# Fitting a nanobody to the loops of signal peptidase I

An arginine sits in a loop of signal peptidase I, directly beside a second arginine, each offering a charged tip and a long hydrocarbon stem. What should a nanobody set against them? All structures here are computed rather than measured, and each effect on binding is a prediction drawn from the modelled interface.

Target: MRRQLLWTAAAAAAPVLAATALTWARRHFSVVTIAGGSMAPTYQDGDRVLVRRTDVRSLRAGDVVVIEEPRSGDQGGEVARSDVHQPATREWMIKRILALPGEPVPRADVPALATAPGEVVPRGCVVVVGDAGRRSYDSKQAGYFSLDRVLGVAVRPMRAN

Starting nanobody: QVQLVESGGGLVQAGGSLRLSCAASRRDFSILVMAWFRQAPGKEREFVAKIGVYDGKTTYGDSVKGRFTISRDKGKNTVYLQMDSLKPEDTAVYYCAASEDYWWDGSSDEVDYWGQGTQVTVSS

Computed backbone of the complex, before any changes:
């Protein structure tokens, strides 16, 4: 009788732990579909990528991030908001972090920042580039992106290497 | 893959205006620059204007600067060419073009996608 009660309690706890883990995973991760070729050959158009929602304090140079494009004028002058759980597929970019706040401004690699004031990337700013080089619209043309528009970090592709 | 479809061509008298449109068959986020070229009979294809899809930066050929205006629709893959003060020498087939290279210099050799063209005829 006591062994059956112990097994019954263990069996009832397993679904609760699984549901808790699933809820935690859904709050901290998203799957996004890549649109465009700016991260080629690392990611191709149509690739699915697991993205971890992250604290900006944990970002490192070389991380691949999903970030909102800094737009004005064409979108009615308002900052677009997207649902963190299901980000808008056509207004988000995926780029590689080249420099973070406090790091040297990468003037040689980023023409739009060639004459930027200061020796280091300002607080709240990030420098991002696409792996596709000339075929990527990023900080090379637009300069600084806003750090608070980072959705998360690409952890790994959904497909095996 | 992506098809560019021009519209708005036709016959117009010298001094008149015409507006061309070019739409991509679907949104392609890898297109970074869209442009217009033209080709008159017996001549090589000539660069007219280009615009950055994301930043709206424009560049014009010398023969059309001040008379033509390239513009884009609200971040979509549609561009326009407003042609004012038209002259008989503007008579040509006008082609829409697109590039996946932001630093593309307007060379016809490095165009990634071409439209089929629309005729513009300016009568004197």
């Amino acid at each position: 009788m006591r062994r059956q009660l112990l097994w019954t309690a263990a069996a009832a706890a397993a679904p609760v732990l699984a549901a808790t883990a699933l809820t935690w995973a859904r709050r901290h991760f998203s799957v996004v579909t890549i649109a465009g070729g700016s991260m080629a050959p690392t990611y191709q158009d149509g690739d699915r990528v697991l993205v971890r929602r992250t604290d900006v304090r944990s970002l490192r140079a070389g991380d691949v991030v999903v970030i909102e494009e800094p737009r004005s004028g064409d979108q009615g002058g308002e900052v677009a908001r997207s649902d963190v759980h299901q980000p808008a597929t056509r207004e988000w970019m995926i780029k590689r972090i080249l420099a973070l706040p406090g790091e040297p401004v990468p003037r040689a690699d980023v023409p739009a920042l060639a004459t930027a004031p200061g020796e280091v990337v300002p607080r709240g700013c990030v420098v991002v580039v696409g792996d596709a080089g000339r075929r990527s619209y990023d900080s090379k043309q637009a300069g600084y992106f806003s750090l608070d528009r980072v959705l998360g970090v690409a952890v790994r592709p959904m497909r095996a290497n | 893959q992506v098809q560019l479809v021009e519209s708005g061509g036709g016959l117009v008298q010298a001094g008149g205006s015409l507006r061309l449109s070019c739409a991509a068959s679907r949104r392609d986020f890898s297109i970074l620059v869209m442009a217009w070229f033209r080709q008159a009979p017996g001549k090589e294809r000539e660069f007219v204007a280009k615009i950055g899809v994301y930043d709206g930066k424009t560049t014009y050929g010398d023969s059309v600067k001040g008379r033509f205006t390239i513009s884009r629709d609200k971040g979509k893959n549609t561009v326009y060419l407003q042609m004012d003060s038209l002259k008989p020498e503007d008579t040509a087939v006008y082609y829409c073009a697109a590039s996946e290279d932001y630093w593309w210099d307007g060379s016809s050799d490095e165009v990634d996608y071409w439209g089929q063209g629309t005729q513009v005829t300016v009568s004197s």

Numbering runs sequentially along each chain, without an antibody scheme. The binder's CDR3 loop meets the target's Arg134 and Arg135, CDR2 meets its Tyr137, and CDR1 reaches its Ala35. Every mutation is in the binder, made on the working design, meaning the best so far.

## Design 1

Binder Phe29 rests on target Ala35, while Glu100 and Asp101 form salt bridges with target Arg135 and Arg134, respectively. Might serine in place of Phe29, leucine in place of Glu100 and isoleucine in place of Asp101 be expected to weaken binding?

Result: No; better binding is predicted, and this becomes the working design. Ser29 still meets Ala35, Leu100 lies against Arg135, and Ile101 against both arginines. Binder Glu110 pairs with Arg134 as Trp103 loses its packing there, and binder Asp28 nears the like-charged target Asp45. Packing along the arginine stems may repay the lost salt bridges.

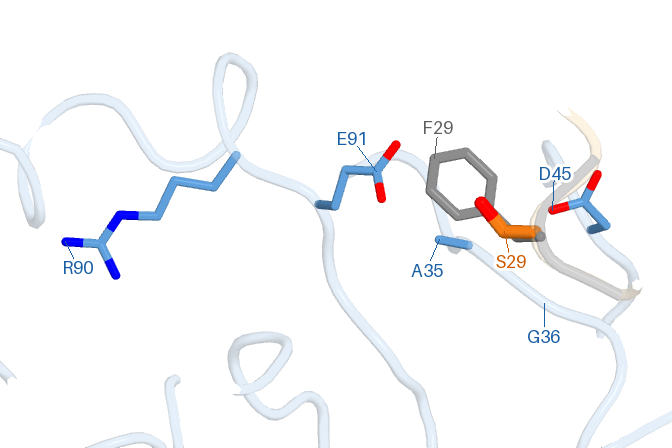
Serine (orange) in place of Phe29 (gray), near target Ala35, Gly36 and Asp45 (blue). These views use one predicted model apiece and draw its polar contacts as dashes; the discussion ignores those that don't recur across predictions.

## Design 2

Ser29 touches target Ala35, and Ile101 both target arginines. Is predicted binding gained or reduced with glycine in place of Ser29 and glutamate in place of Ile101?

Result: Gained, and both mutations carry forward. Gly29's backbone hydrogen-bonds to target Asp45. Glu101 forms salt bridges with both arginines, while binder Glu110 loses its own. Glutamate plausibly suits the pair by combining reach with opposite charge, though glycine may share the credit.

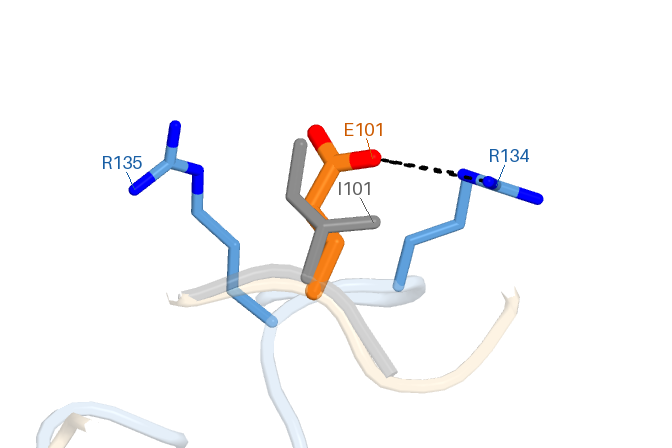
Glutamate in place of Ile101, beside target Arg134 and Arg135.

## Design 3

Asp28 lies near target Asp45, Tyr54 touches target Glu69, Met93 and Tyr137, and Asp55 also touches Tyr137. Suppose we put lysine in place of Asp28, lysine in place of Tyr54 and methionine in place of Asp55. What happens to binding?

Result: It is predicted to weaken greatly. No reliable bound arrangement emerges, so contacts cannot explain the loss, though removing the aromatic ring is one suspect.

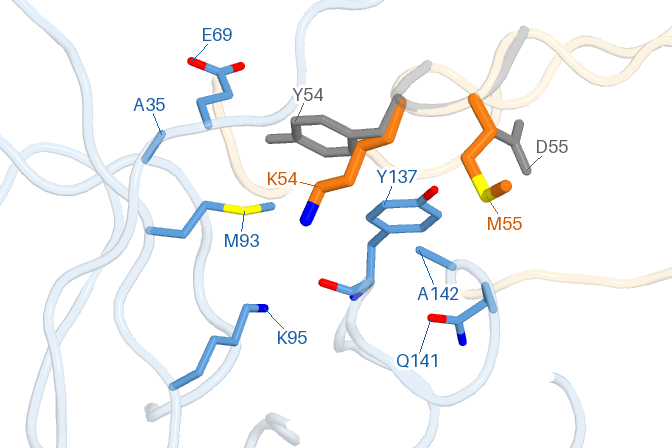
Lysine in place of Tyr54 and methionine in place of Asp55, overlaid on the earlier pose near target Glu69, Met93 and Tyr137.

## Design 4

Tyr54 has those same three neighbours. Tyr102 touches target Tyr137 and Gln141 and shares a backbone hydrogen bond with target Arg134. Might phenylalanine in place of both Tyr54 and Tyr102 give poorer binding?

Result: Yes, far poorer binding is expected. Both rings keep their packing partners, but the binder shifts. Despite new CDR1 contacts, it loses backbone hydrogen bonds to target Arg134 and Asp45. One or both hydroxyls may help it settle on this polar surface.

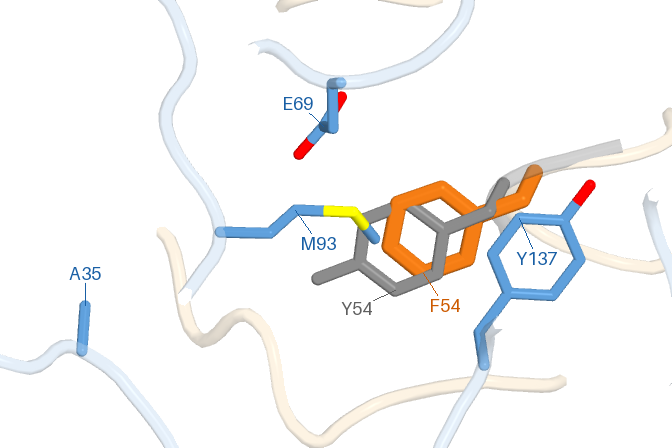
Phenylalanine in place of Tyr54, with target Glu69, Met93 and Tyr137.

## Design 5

Ser30 hydrogen-bonds to the backbone of target Gly37, and Asp112 pairs with target Arg135. Suppose we introduce isoleucine in place of Ser30 and glutamate in place of Asp112. How does binding respond?

Result: A large loss is predicted, and the binder cannot be placed with confidence. Isoleucine lacks serine's hydroxyl, which may contribute.

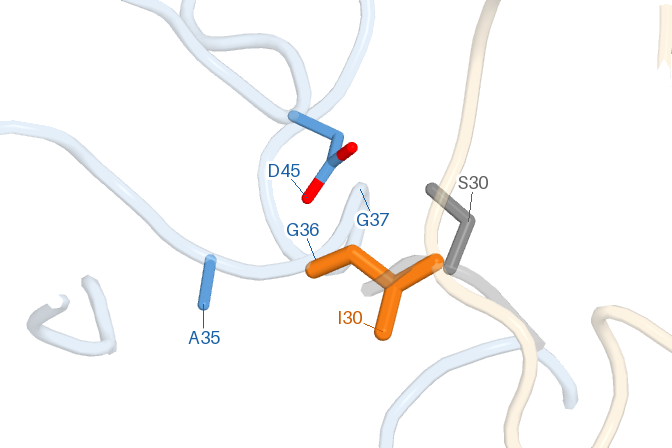
Isoleucine in place of Ser30, overlaid on the earlier pose near target Gly36, Gly37 and Asp45.

## Design 6

Gly29 hydrogen-bonds to target Asp45, and Asp112 pairs with target Arg135. Is binding gained or reduced with glutamate in place of Gly29 and lysine in place of Asp112?

Result: Neither; predicted binding is about the same, and the working design stays. In a shifted pose, Glu29 hydrogen-bonds to target Ala35, Gly37 and Ser38 and pairs with target Lys95. These gains may offset Lys112 facing the like-charged Arg135 and binder Tyr102 losing its backbone bond.

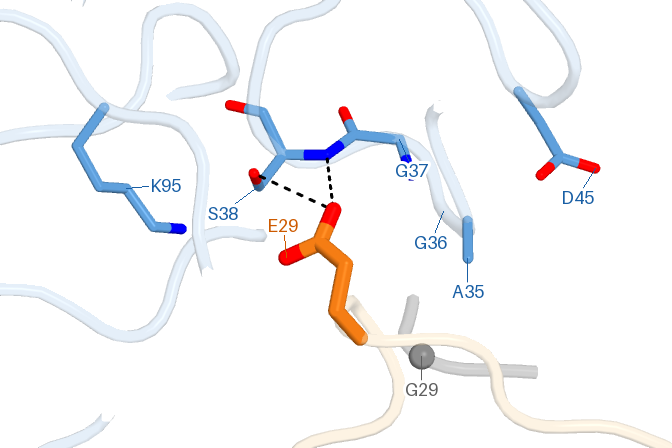
Glutamate in place of Gly29, among target Ala35, Gly37, Ser38 and Lys95.

## Design 7

Leu32 lies across target Arg135, Ser136 and Tyr137, Glu101 bridges the arginines, and Tyr102 meets target Arg134, Tyr137 and Gln141. Might serine in place of Leu32, tryptophan in place of Glu101 and asparagine in place of Tyr102 weaken binding?

Result: Yes, much weaker binding is expected, with no dependable pose. Removing two packing side chains and a complementary charge probably strips too much from the interface.

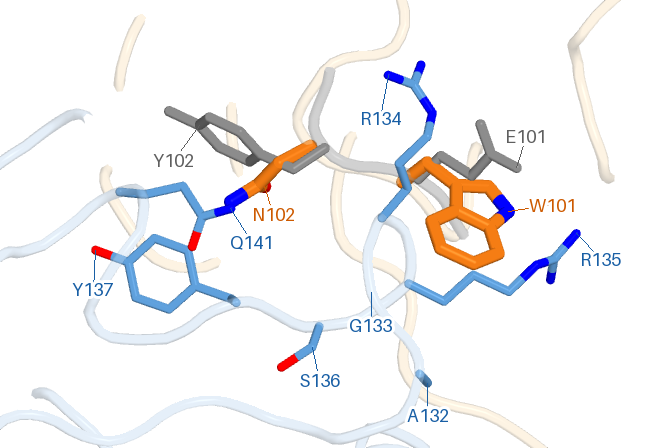
Tryptophan in place of Glu101 and asparagine in place of Tyr102, overlaid on the earlier pose near target Arg134, Arg135 and Tyr137.

## Design 8

Ser30, Asp55 and Leu100 contact target Gly37, Tyr137 and Arg135, respectively. Is predicted binding gained or reduced with glutamate in place of Ser30, asparagine in place of Asp55 and isoleucine in place of Leu100?

Result: Sharply reduced. The binder's placement is uncertain, so repulsion between Glu30 and target Asp45 is only a guess.

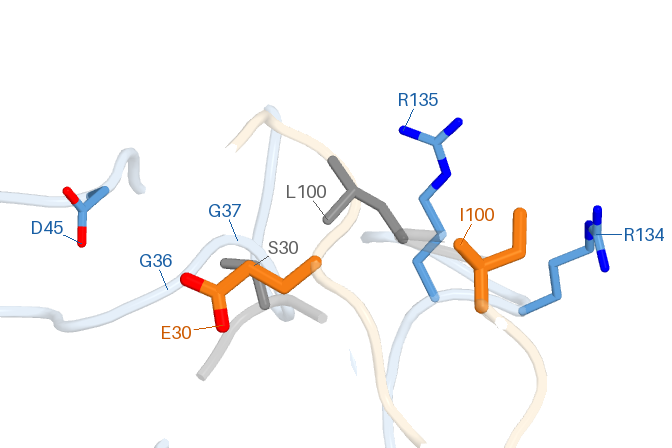
Glutamate in place of Ser30 and isoleucine in place of Leu100, with target Gly37, Asp45 and Arg135.

## Design 9

Gly29 bonds to target Asp45, while Leu100 and Asp112 share target Arg135. Suppose we put tyrosine in place of both Gly29 and Asp112, and isoleucine in place of Leu100. What follows?

Result: Binding is predicted to weaken. The binder shifts, Tyr29 leans on target Ala35 and Glu91, and Ile100 stays against Arg135. Tyr112 finds no lasting partner, so the new contacts may not repay the polar bonds surrendered.

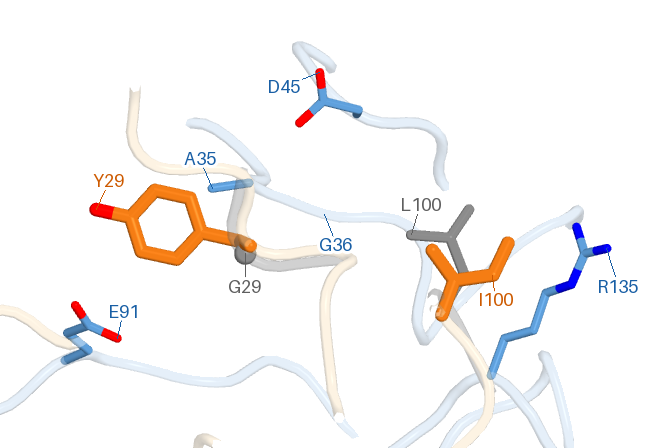
Tyrosine in place of Gly29 and isoleucine in place of Leu100, with target Ala35, Glu91 and Arg135.

## Design 10

Tyr54 and Tyr102 both touch target Tyr137, and Leu100 touches target Arg135. Might tryptophan in place of Tyr54, isoleucine in place of Leu100 and phenylalanine in place of Tyr102 give poorer binding?

Result: Yes, far poorer binding is expected. Ile100 and Phe102 preserve their contacts, but Trp54 misses target Met93. Binder Ser30 loses its hydrogen bond and Asp112 its salt bridge, suggesting that changes in shape can disturb bonds elsewhere.

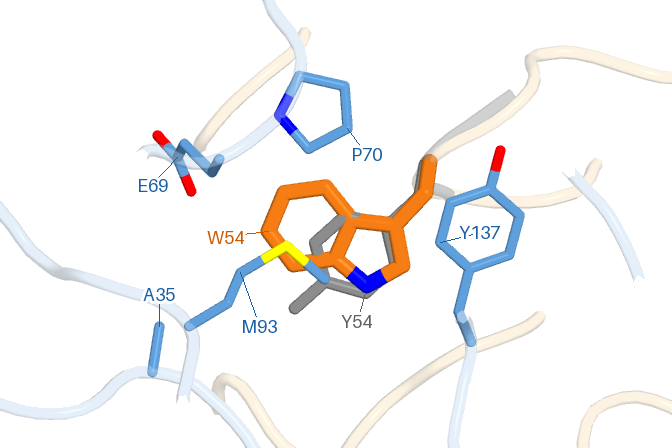
Tryptophan in place of Tyr54, near target Glu69, Met93 and Tyr137.

## Design 11

Gly29 bonds to target Asp45, while Val53 makes no consistent target contact. Is predicted binding gained or reduced with serine in place of Gly29 and leucine in place of Val53?

Result: Reduced. Ser29 only grazes target Ala35 and Gly36, and Leu53 gains no partner. Losing the backbone bond with little in return may be the cost, or leucine may act indirectly.

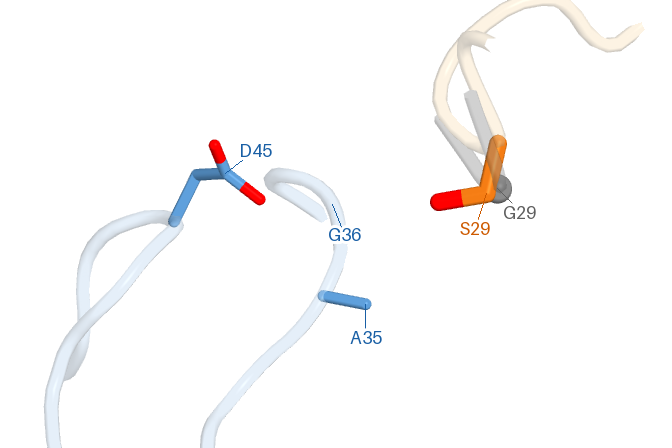
Serine in place of Gly29, near target Ala35, Gly36 and Asp45.

## Design 12

Gly29 meets target Asp45, Leu32 spans target Arg135 to Tyr137, and Trp104 brushes target Arg134. Suppose we introduce serine in place of Gly29, phenylalanine in place of Leu32 and leucine in place of Trp104. What happens?

Result: Predicted binding falls steeply, leaving no trustworthy pose to inspect. The ring may fit poorly where leucine sits, although the other mutations could contribute.

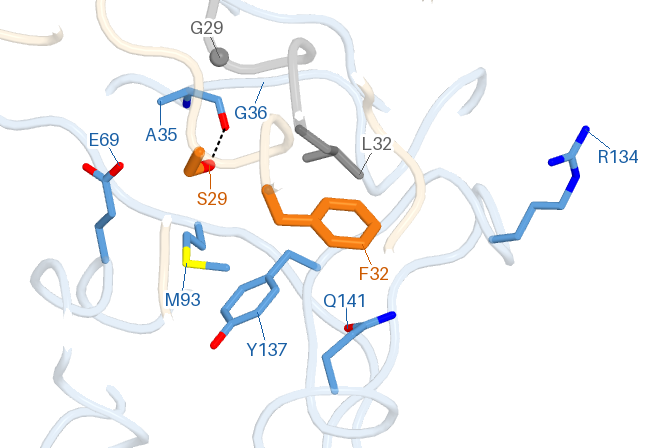
Phenylalanine in place of Leu32 and serine in place of Gly29, with target Ala35, Arg134 and Tyr137.

## Design 13

Gly29 and Ser30 hydrogen-bond to target Asp45 and Gly37, respectively, and Val53 has no regular partner. Might serine in place of Gly29, arginine in place of Ser30 and threonine in place of Val53 weaken binding?

Result: No; better binding is predicted, and this becomes the working design. Ser29 rests on target Ala35 and Arg30 on target Gly36 and Asp45. Thr53 remains unengaged, and binder Tyr54 leaves target Met93. A positive side chain plausibly suits the acidic Asp45, though no salt bridge appears and arginine's effect is not isolated.

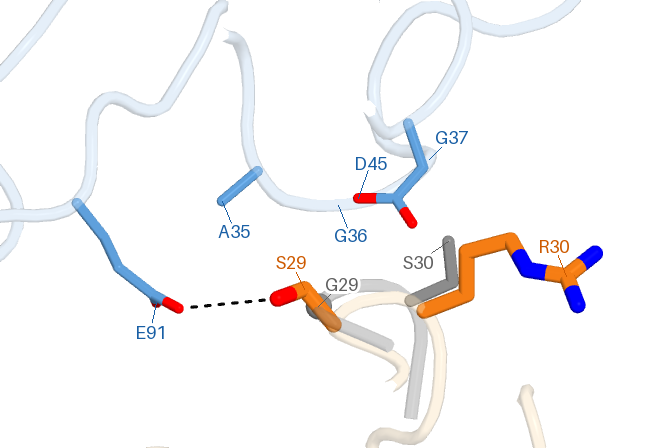
Arginine in place of Ser30 and serine in place of Gly29, near target Ala35, Gly36 and Asp45.

## Design 14

Leu32 covers target Arg135 to Tyr137, and Tyr54 touches target Glu69 and Tyr137. Is predicted binding gained or reduced with glutamine in place of Leu32 and leucine in place of Tyr54?

Result: Greatly reduced, without a settled pose. The surface around Tyr137 may need the nonpolar leucine, the tyrosine ring, or both.

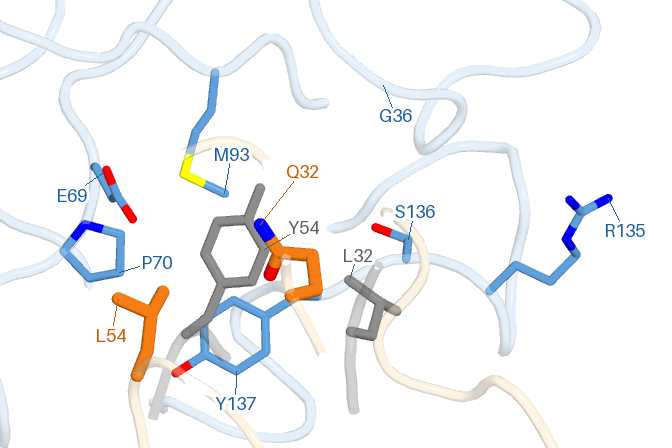
Leucine in place of Tyr54 and glutamine in place of Leu32, with target Glu69, Arg135 and Tyr137.

## Design 15

Arg30 lies against target Gly36 and Asp45, while Tyr54 and Tyr102 share target Tyr137. Suppose we put tyrosine in place of Arg30, leucine in place of Tyr54 and phenylalanine in place of Tyr102. How does binding change?

Result: It is expected to weaken severely. The pose is too uncertain to assign blame, but replacing the binder's tyrosines again accompanies a loss.

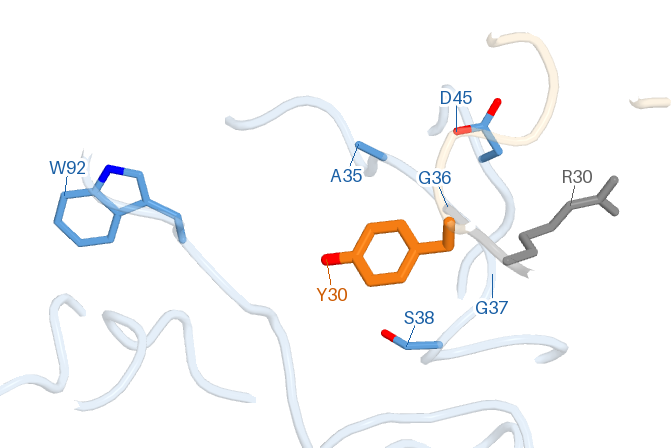
Tyrosine in place of Arg30, near target Gly36, Gly37 and Asp45.

## Design 16

Ser29 touches target Ala35, and Leu100 target Arg135. Might glutamate in place of Ser29 and alanine in place of Leu100 give poorer binding?

Result: Yes, far poorer binding is expected. Glu29 hydrogen-bonds to target Ser38 and Ala100 still touches Arg135, but the binder shifts. Its Leu32 leaves Arg135 and its Arg30 leaves target Asp45, losses that may outweigh the new bonds.

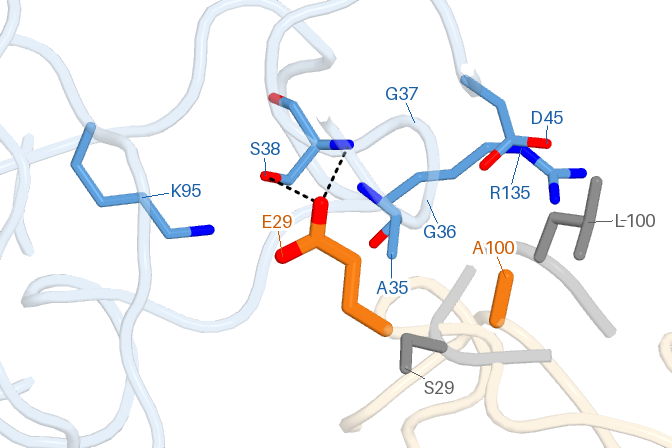
Glutamate in place of Ser29 and alanine in place of Leu100, with target Ser38, Asp45 and Arg135.

## Design 17

Leu32 spans target Arg135 to Tyr137, and Leu100 also meets Arg135. Is predicted binding gained or reduced with isoleucine in place of both Leu32 and Leu100?

Result: Heavily reduced. Both isoleucines reach Arg135, but the binder moves, Ile32 misses Tyr137 and binder Asp112 loses its salt bridge, although binder Lys74 gains one with target Glu69. Since these side chains are isomers, branching nearer the backbone probably spoils the fit at one or both positions.

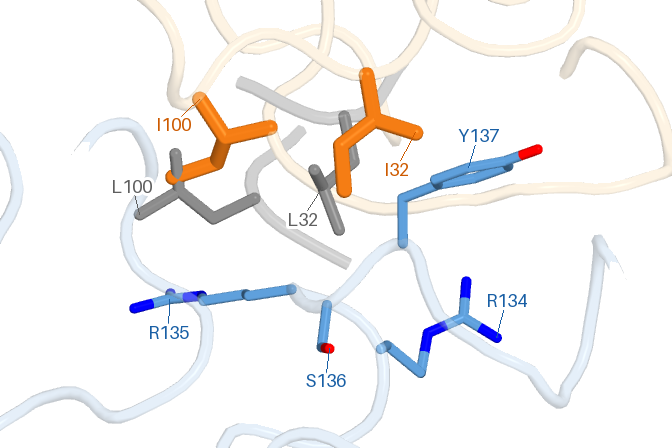
Isoleucine in place of Leu32 and Leu100, beside target Arg134 through Tyr137.

## Design 18

Leu32 covers target Arg135 to Tyr137, Glu101 bridges both arginines, and Trp103 skims target Arg134, Lys140 and Gln141. Suppose we introduce glutamine in place of Leu32, aspartate in place of Glu101 and glutamate in place of Trp103. What happens?

Result: Much weaker binding is predicted, with no convincing placement. Lost nonpolar packing and a shorter acid are possible causes.

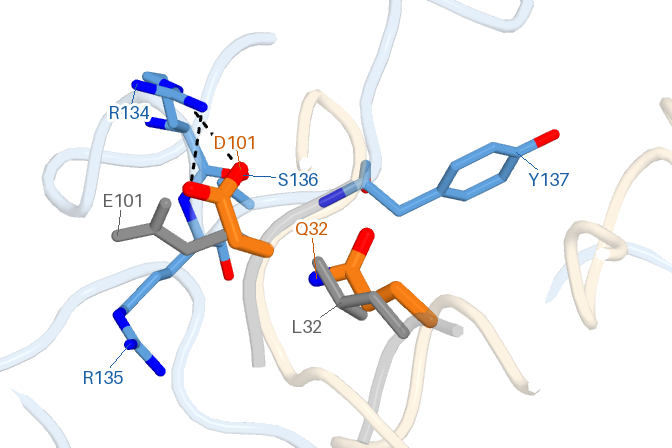
Glutamine in place of Leu32 and aspartate in place of Glu101, beside target Arg134 through Tyr137.

## What does this target want?

Design 13 is the best overall, predicted to bind far better than the start, with moderate confidence in its interface. It differs from the start by carrying Ser29, Arg30, Thr53, Leu100 and Glu101.

Final nanobody: QVQLVESGGGLVQAGGSLRLSCAASRRDSRILVMAWFRQAPGKEREFVAKIGTYDGKTTYGDSVKGRFTISRDKGKNTVYLQMDSLKPEDTAVYYCAASLEYWWDGSSDEVDYWGQGTQVTVSS

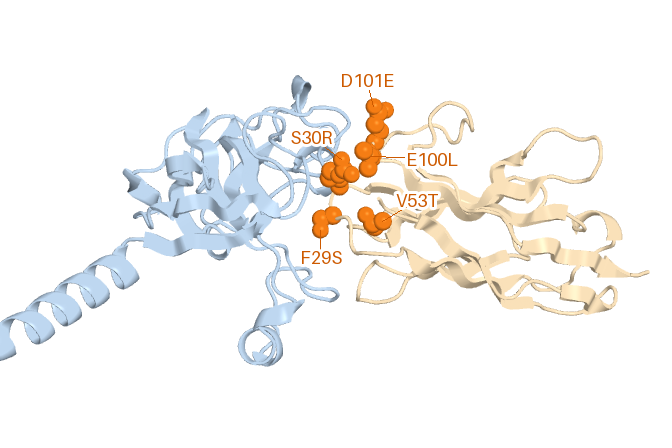
The final complex, with the target pale blue, the binder pale orange and side chains that differ from the start as orange spheres.

The predictions favor meeting target Arg134 and Arg135 with both charge and packing: binder Glu101 bridges the pair, while Leu32, Leu100 and Asp112 gather around Arg135. Against target Tyr137, they favor Leu32 and tyrosines at binder positions 54 and 102. Near target Ala35 and Asp45, they favor a small residue at binder position 29 with arginine at 30.

They disfavor replacing those leucines or tyrosines, even with close relatives such as isoleucine and phenylalanine, and new contacts that come with a shifted pose bring no predicted gain. Because every design combines mutations, these preferences are firmer for the combinations than for any single residue.